# Designing a nanobody against polyketide synthase PksJ

The target is the bacterial polyketide synthase PksJ.

Target sequence, possibly a single domain: MDKEQLINYMKMTLAEIIGCDADDIDENTSFFKLGITSVQALKVINKMRKKLNVEINPAAIFQYKCISDLAAYFLTLI

Starting nanobody, numbered sequentially along the chain: EVQLQASGGGLVQPGGSLRLSCAASGITLSDYDMSWYRQAPGKQREVVATILAEGIIAYQDSVEGRFTISRDMAKNTVYLQMNSLKPEDTAVYFCNAEDARDPDVDYWGQGTQVTVSS

Here is the predicted structure of the unmutated complex.
């Protein structure tokens, strides 16, 4: 899975959680500016670690500002 | 069969408190990520609080400091203690259990109504 595929998957996951169209999510816009709450961010990273079968502490989500940065991190794990 | 029974809703005045319960059967809470969601009239269902199987907790910003999610493993029950309730907390509240290893497997309880009105 390359970075673009991972970003698209993260967009779809986040869109489902917040109730919007995945195509409306800019991967470089910060989670804070997107209005993403702590619980929503936790659910995104938690679903991602299950999907990718990676062992990470989901609290790590709070170290990353946007989908693009989070995707880059996940690429180092798979 | 997996069942999640949500209860404890009701009518309360602003500033009041309620404790919601979600009694689970057919699953073991240590294998599931548990969440409370709510849906207000005309709005999409939104996640309010989550406790992961390993015990990590997070809240929606608008309820943090007022709501507390907890588990009683012996009773196989998840709770949502709601303090300092506001009219905007009025919604049907649902509990959700997501398999800790498979995000495509989850279960929903029936809702319990919370109404905050003077």
């Amino acid at each position: 899975m390359d970075k673009e595929q991972l970003i698209n998957y993260m967009k779809m996951t986040l869109a489902e959680i917040i109730g919007c169209d995945a195509d409306d999510i800019d991967e470089n816009t910060s989670f804070f500016k997107l209005g993403i709450t702590s619980v929503q961010a936790l659910k995104v990273i938690n679903k991602m670690r299950k999907k990718l079968n990676v062992e990470i502490n989901p609290a790590a989500i709070f170290q990353y500002k946007c989908i693009s940065d989070l995707a880059a991190y996940f690429l180092t794990l798979i | 069969e997996v069942q999640l029974q949500a209860s404890g809703g009701g009518l309360v005045q602003p500033g009041g408190s309620l404790r919601l319960s979600c009694a689970a059967s057919g699953i073991t809470l240590s294998d599931y990520d548990m969440s409370w969601y709510r849906q207000a009239p005309g709005k999409q269902r939104e996640v309010v609080a989550t406790i992961l199987a390993e015990g990590i907790i997070a809240y929606q910003d608008s309820v943090e400091g007022r709501f507390t999610i907890s588990r009683d493993m012996a009773k196989n029950t998840v709770y949502l203690q709601m303090n300092s309730l506001k009219p905007e907390d009025t919604a049907v509240y649902f509990c959700n259990a997501e398999d800790a290893r498979d995000p495509d497997v989850d279960y929903w309880g029936q809702g319990t109504q919370v109404t905050v009105s003077s």

All structures here, and every gain or loss in binding, are computed predictions that no measurement has confirmed.

## Round 1

What do D33E and E98D do, given that the binder's D33 (CDR1) hydrogen-bonds to target N46 and pairs with K50, while its E98 (CDR3) forms salt bridges with target K47 and K50?

Prediction: The variant ranks worse than the starting design, which remains the template. Both new acids pair with target K43 instead, although the bond to N46 survives. Charge is unchanged, so side-chain length probably decides which lysines are within reach.

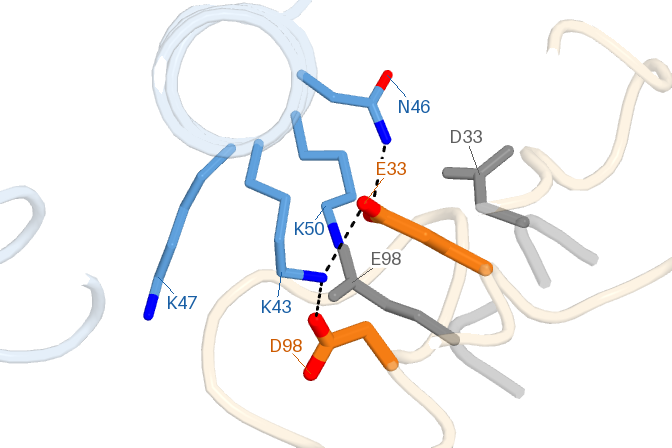
D33E and E98D near target K43, N46, K47 and K50, with old side chains gray, new ones orange and target residues blue. Dashes in these pictures mark polar contacts in a single prediction; the text goes by what most predictions agree on, which may be fewer bonds.

## Round 2

The binder's T50 (CDR2) grazes target V39 and K43, and its D99 (CDR3) makes a backbone hydrogen bond to target K50. What follows from T50D and D99H?

Prediction: A predicted loss. H99 keeps the backbone bond, and D50 meets target V39 and forms a salt bridge with K43. Burying an acid beside valine, or removing one near lysines, may cost more than the bridge returns.

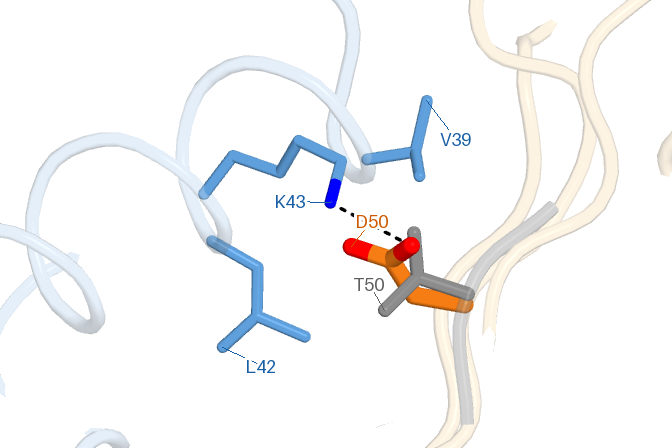
T50D beside target V39, L42 and K43.

## Round 3

How does T50S fare with Y59K, which replaces a CDR2 tyrosine that only brushes target S38 and V39?

Prediction: It ranks far worse, and the nanobody cannot be placed reliably on the target. The faint original contacts do not explain so large a drop.

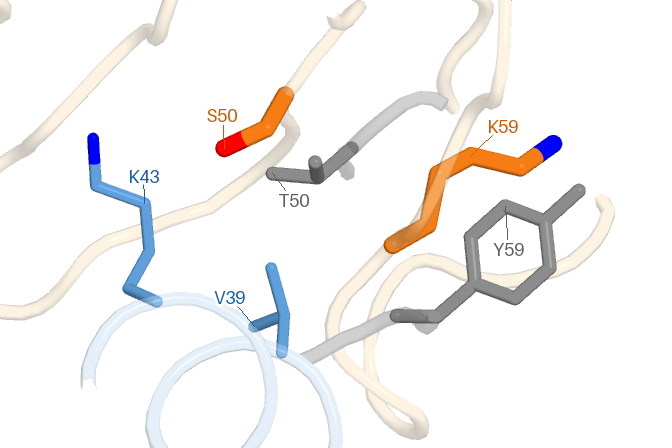
T50S and Y59K with target V39 and K43.

## Round 4

What if the lightly engaged T50 is enlarged by T50Y, while P103V replaces a CDR3 proline resting against target K47, K50 and K51?

Prediction: This design is predicted to bind better and becomes the template. Y50 lies against target V39, L42 and K43 and hydrogen-bonds to N46, while V103 retains target K47 and K50. In the binder's framework, Y37 gains a hydrogen bond to target K43, and Q60 reaches target T37.

The tyrosine ring plausibly fills space that threonine leaves empty, covering nonpolar surface while offering its hydroxyl to a polar partner. The two replacements arrive together, however, so neither can take sole credit.

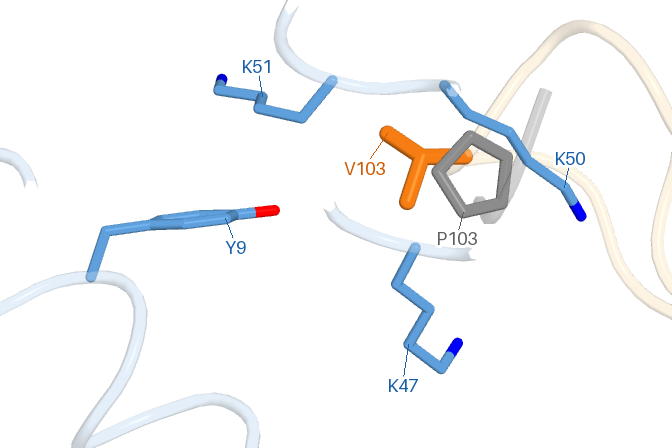
P103V among target Y9, K47, K50 and K51.

## Round 5

Binder Y59 skims target S38 and V39, and binder A100 (CDR3) skims target K50. What comes of Y59R and A100N?

Prediction: The pair ranks worse than the new template. R59 and N100 make backbone hydrogen bonds to target S38 and R49, respectively. But binder E54 loses its salt bridge to R49, and binder I56 leaves target L42 and P58, which may outweigh those additions.

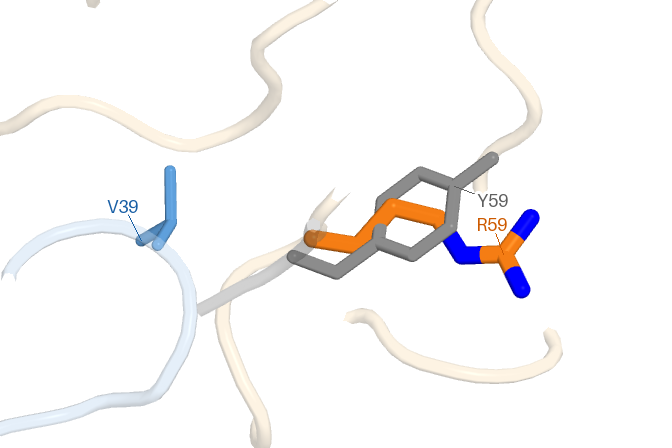
Y59R next to target V39.

## Round 6

In the template, L52 (CDR2) sits against target L42, N46 and P58, and E98 pairs with target K43, K47 and K50. How do L52F and E98Q affect the design?

Prediction: A large predicted loss, with no dependable bound arrangement. Glutamine cannot form salt bridges, and phenylalanine may be too bulky for the leucine's site. Either could be responsible.

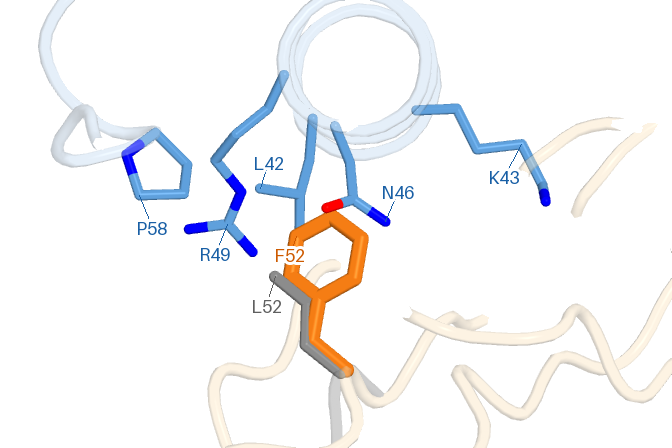
L52F overlaid on the template's pose, with target L42, K43, N46, R49 and P58.

## Round 7

Binder Y50 covers target V39, L42 and K43 and bonds to N46, while binder E54 (CDR2) pairs with target R49. What happens when Y50N and E54D shorten both?

Prediction: The variant is predicted to bind far worse. N50 retains only target V39, D54 has no lasting partner, and binder Y37 loses its bond to target K43. Both new side chains seem too short to span the same gaps.

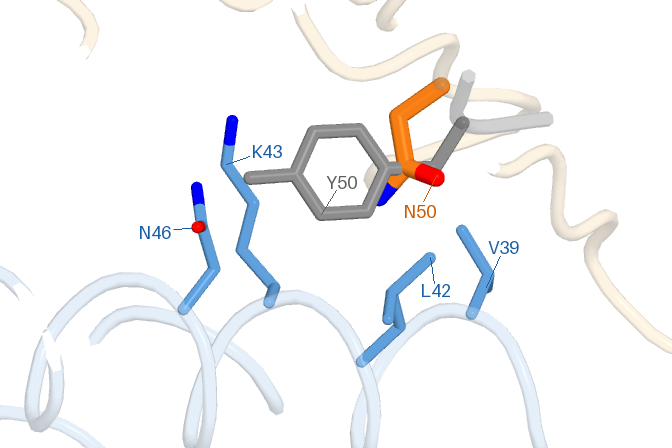
Y50N facing target V39, L42, K43 and N46.

## Round 8

What is the effect of L52M and V103I, where the binder's leucine contacts target L42, N46 and P58 and its valine contacts target K47 and K50?

Prediction: The design ranks far worse. I103 adds target K51, but M52 gives up target P58, and binder Q60 loses contacts with target T37 and V39. Both positions remain hydrophobic, which suggests that exact shape matters.

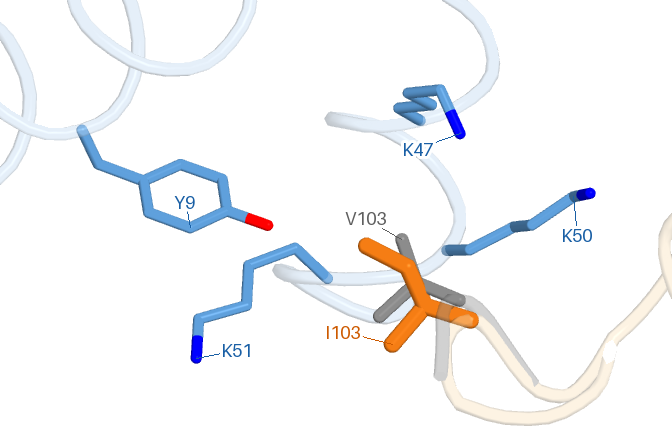
V103I with target Y9, K47, K50 and K51.

## Round 9

The binder's A58 (CDR2) nestles against target V39 and L42, and its E98 bridges to target K43, K47 and K50. Where do A58F and E98D lead?

Prediction: To a large predicted loss. F58 loses target V39, and D98 loses target K43. The framework also sheds contacts with K43 and picks up target E16, I17 and I18, as if the larger ring or shorter acid shifts the whole nanobody.

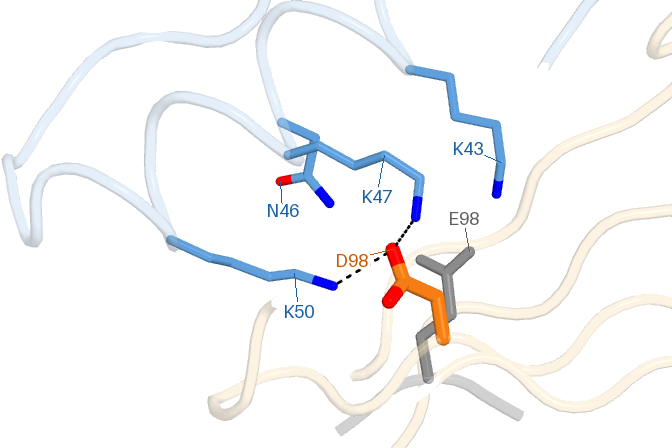
E98D near target K43, N46, K47 and K50.

## Round 10

Binder Y50 and L52 both contact target L42 and N46. How does the design respond to enlarging them with Y50W and L52F?

Prediction: It ranks far worse, and its position on the target is uncertain. Two bulkier side chains may crowd the same patch, and tryptophan also lacks tyrosine's hydroxyl.

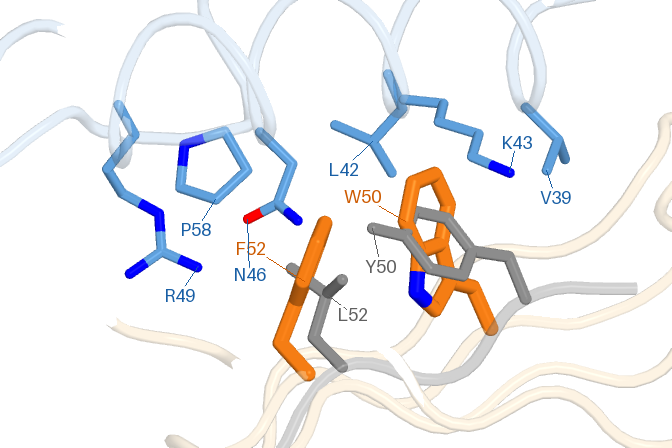
Y50W and L52F with target V39, L42, K43, N46, R49 and P58.

## Round 11

What about D33M and A58V, replacing the acid that engages target N46 and K50 and the alanine against target V39 and L42?

Prediction: Binding is predicted to be far worse, and no trustworthy complex emerges. Methionine cannot reproduce the salt bridge, and branched valine may not fit where a methyl group does.

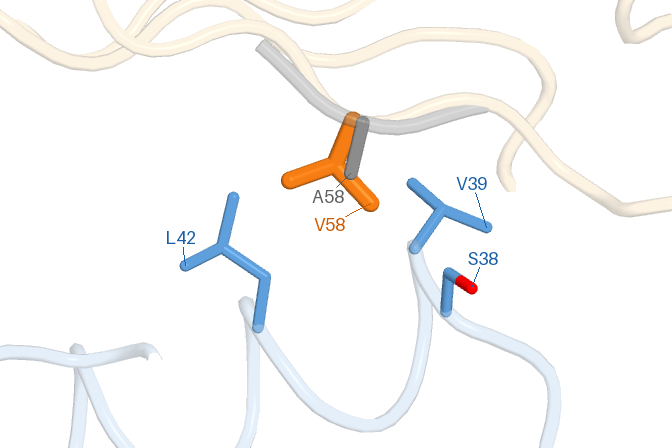
A58V overlaid on the template's pose, beside target S38, V39 and L42.

## Round 12

In the binder's CDR3, A100 scarcely reaches target K50, and D106 has no consistent target contact. What do A100T and D106E bring?

Prediction: A predicted gain, and both replacements join the template. T100 hydrogen-bonds to target R49 through backbone and side chain, while E106 only grazes target K47. Binder Y50 shifts from target V39 toward N46; binder E54 and I56 lose target R49 and L42, respectively.

Threonine offers arginine a hydroxyl that alanine lacks. That is a plausible source of the gain, although a contribution from E106 cannot be excluded.

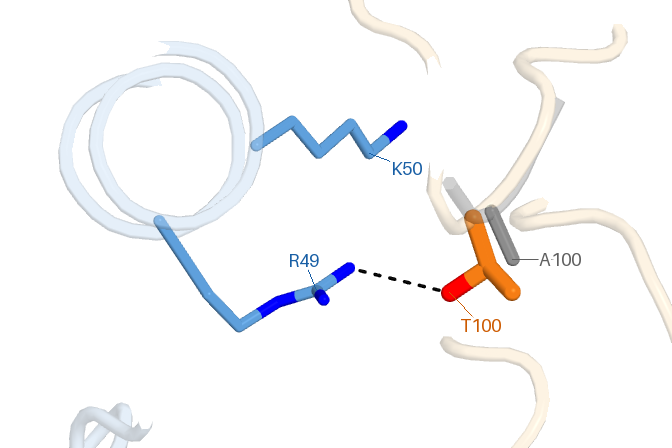
A100T beside target R49 and K50.

## Round 13

The template's L52 now rests on target L42 and N46, and its V103 on target K47, K50 and K51. How do L52R and V103Y compare?

Prediction: They rank far worse, leaving no reliable binding geometry. Arginine brings positive charge toward an already basic helix, and tyrosine may be too large to lie among its lysines.

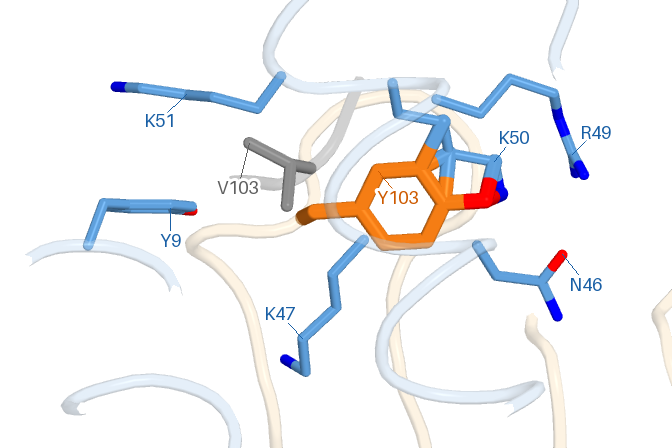
V103Y with target Y9, N46, K47, R49, K50 and K51.

## Round 14

Binder A58 touches target V39 and L42, and its neighbor Y59 now makes a backbone hydrogen bond to target S38. What changes with A58Y and Y59L?

Prediction: The predicted loss is large. Y58 keeps the alanine's partners, but L59 loses the S38 bond. The framework moves toward target E16, I17 and I18, as in round 9, suggesting that a ring at binder position 58 displaces the nanobody.

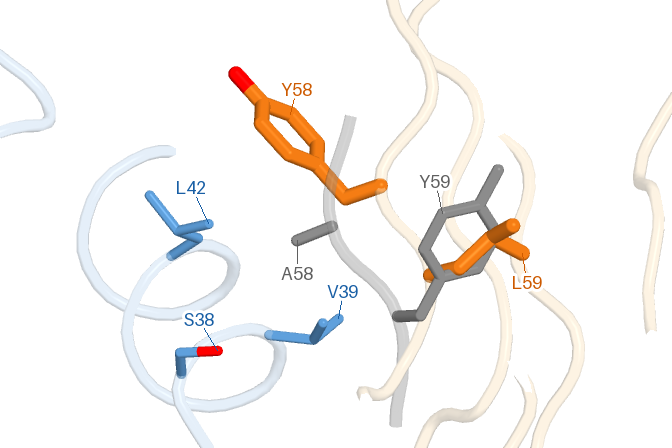
A58Y and Y59L against target S38, V39 and L42.

## Round 15

What results from L52Q and D99N, at the leucine lying on target L42 and N46 and the aspartate with a backbone bond to target K50?

Prediction: This variant ranks far worse. N99 preserves the backbone bond, but Q52 hardly meets the leucine's partners, and binder A58 loses target L42. A polar amide probably covers this patch poorly, and removing a negative charge may also hurt.

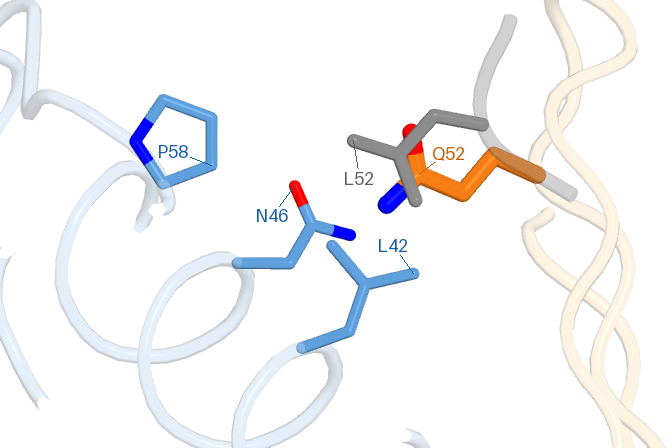
L52Q near target L42, N46 and P58.

## Round 16

How does L52F, at that same leucine over target L42 and N46, fare alongside R101F, which replaces a CDR3 arginine in glancing contact with target K50?

Prediction: The design is predicted to bind far worse and has no well-defined placement. Every pairing that includes L52F shares this result, which points to a poor fit for the ring without isolating it.

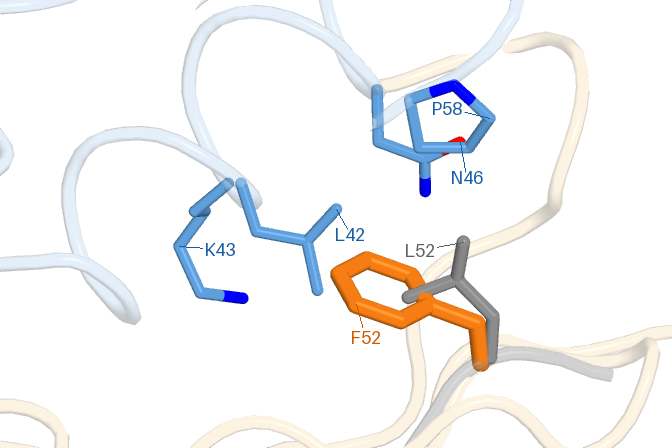
L52F superimposed on the template's pose, with target L42, K43, N46 and P58.

## Round 17

Binder Y50 presses on target L42, K43 and N46 and hydrogen-bonds to N46, whereas binder R101 just brushes target K50. What do Y50Q and R101K do?

Prediction: They give a large predicted loss, without a credible model of the complex. Lysine conserves the charge, so the missing aromatic ring is the likelier cause.

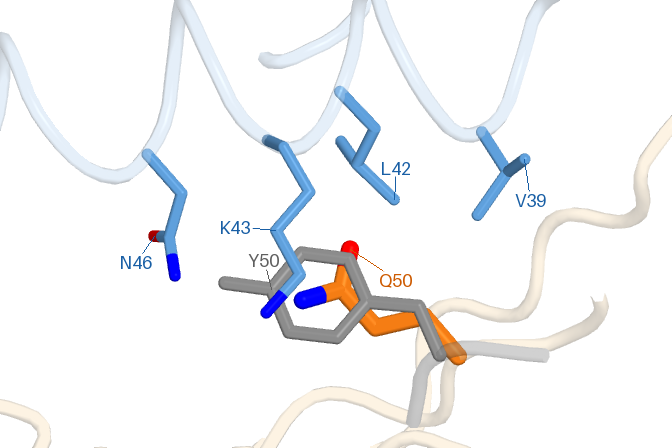
Y50Q with target V39, L42, K43 and N46.

## Round 18

What if A58W replaces the alanine against target V39 and L42, and V103Q the valine against target K47, K50 and K51?

Prediction: The result ranks far worse, with its docking unresolved. Tryptophan probably overfills the alanine's space, in keeping with the other enlargements there. Glutamine may also suit the lysines' hydrocarbon stems less than valine does.

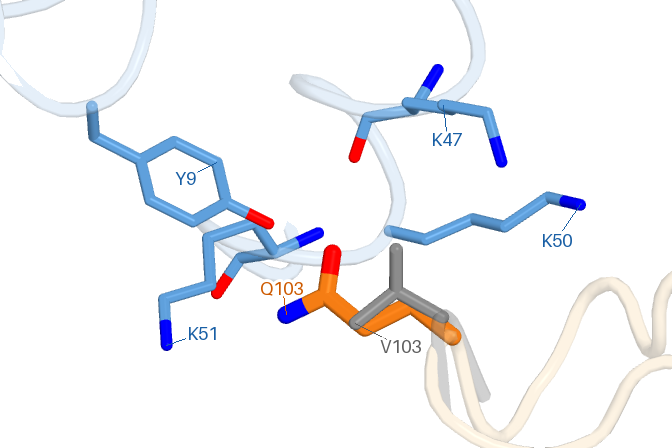
V103Q laid over the template's pose, near target Y9, K47, K50 and K51.

## Round 19

Binder Y50 spans target L42, K43 and N46, and binder T100 hydrogen-bonds to target R49. How do Y50M and T100D perform?

Prediction: The pair ranks worse, so the template stands. D100 keeps the backbone bond and forms a salt bridge with R49. M50 covers target V39, L42 and K43 but makes no bond to N46, and binder A58 loses L42. The new charge pair apparently does not make up for these losses.

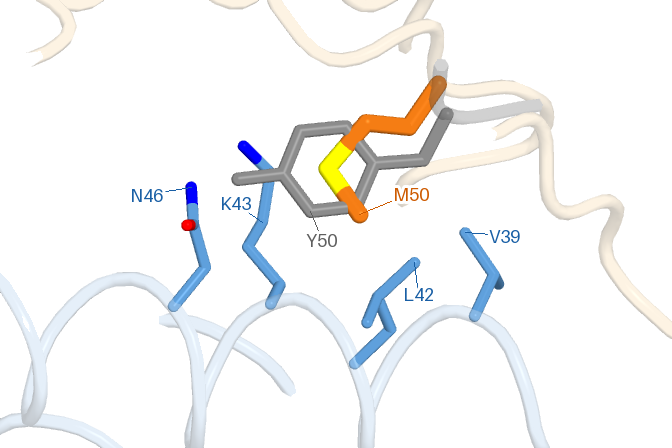
Y50M beside target V39, L42, K43 and N46.

## Which design ranks best?

The round 12 design, carrying T50Y, A100T, P103V and D106E, ranks far better than the start, and its interface is modelled with confidence.

Final sequence: EVQLQASGGGLVQPGGSLRLSCAASGITLSDYDMSWYRQAPGKQREVVAYILAEGIIAYQDSVEGRFTISRDMAKNTVYLQMNSLKPEDTAVYFCNAEDTRDVDVEYWGQGTQVTVSS

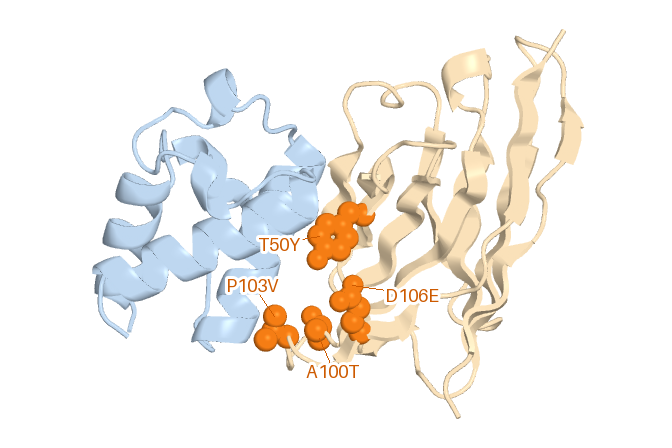
The whole final complex, with the target pale blue, the binder pale orange and side chains that differ from the start as orange spheres.

## What does this target want from a binder?

The predictions favor a close fit over target V39 and L42, with acids and hydrogen-bonding groups along the basic helix from K43 to K51. Because replacements come in pairs, preferences at single positions are inferences.

In the binder's CDR2, the favored set is tyrosine at 50 for its ring and hydroxyl, leucine at 52 for its nonpolar shape, and a small alanine at 58. Binder D33 and E98 supply acids of suitable length, together reaching target K43, K47, R49 and K50. In CDR3, T100 offers a hydroxyl to target R49, and compact V103 lies along the lysines. Framework residues Y37, V47, Q60 and D61 add support around target T37, V39 and K43.

The predictions disfavor enlarging binder position 58, exchanging L52 or Y50 even for similar side chains, and resizing or neutralizing the acids at 33 and 98. They also argue against accepting a new salt bridge or hydrogen bond at the expense of the surrounding fit.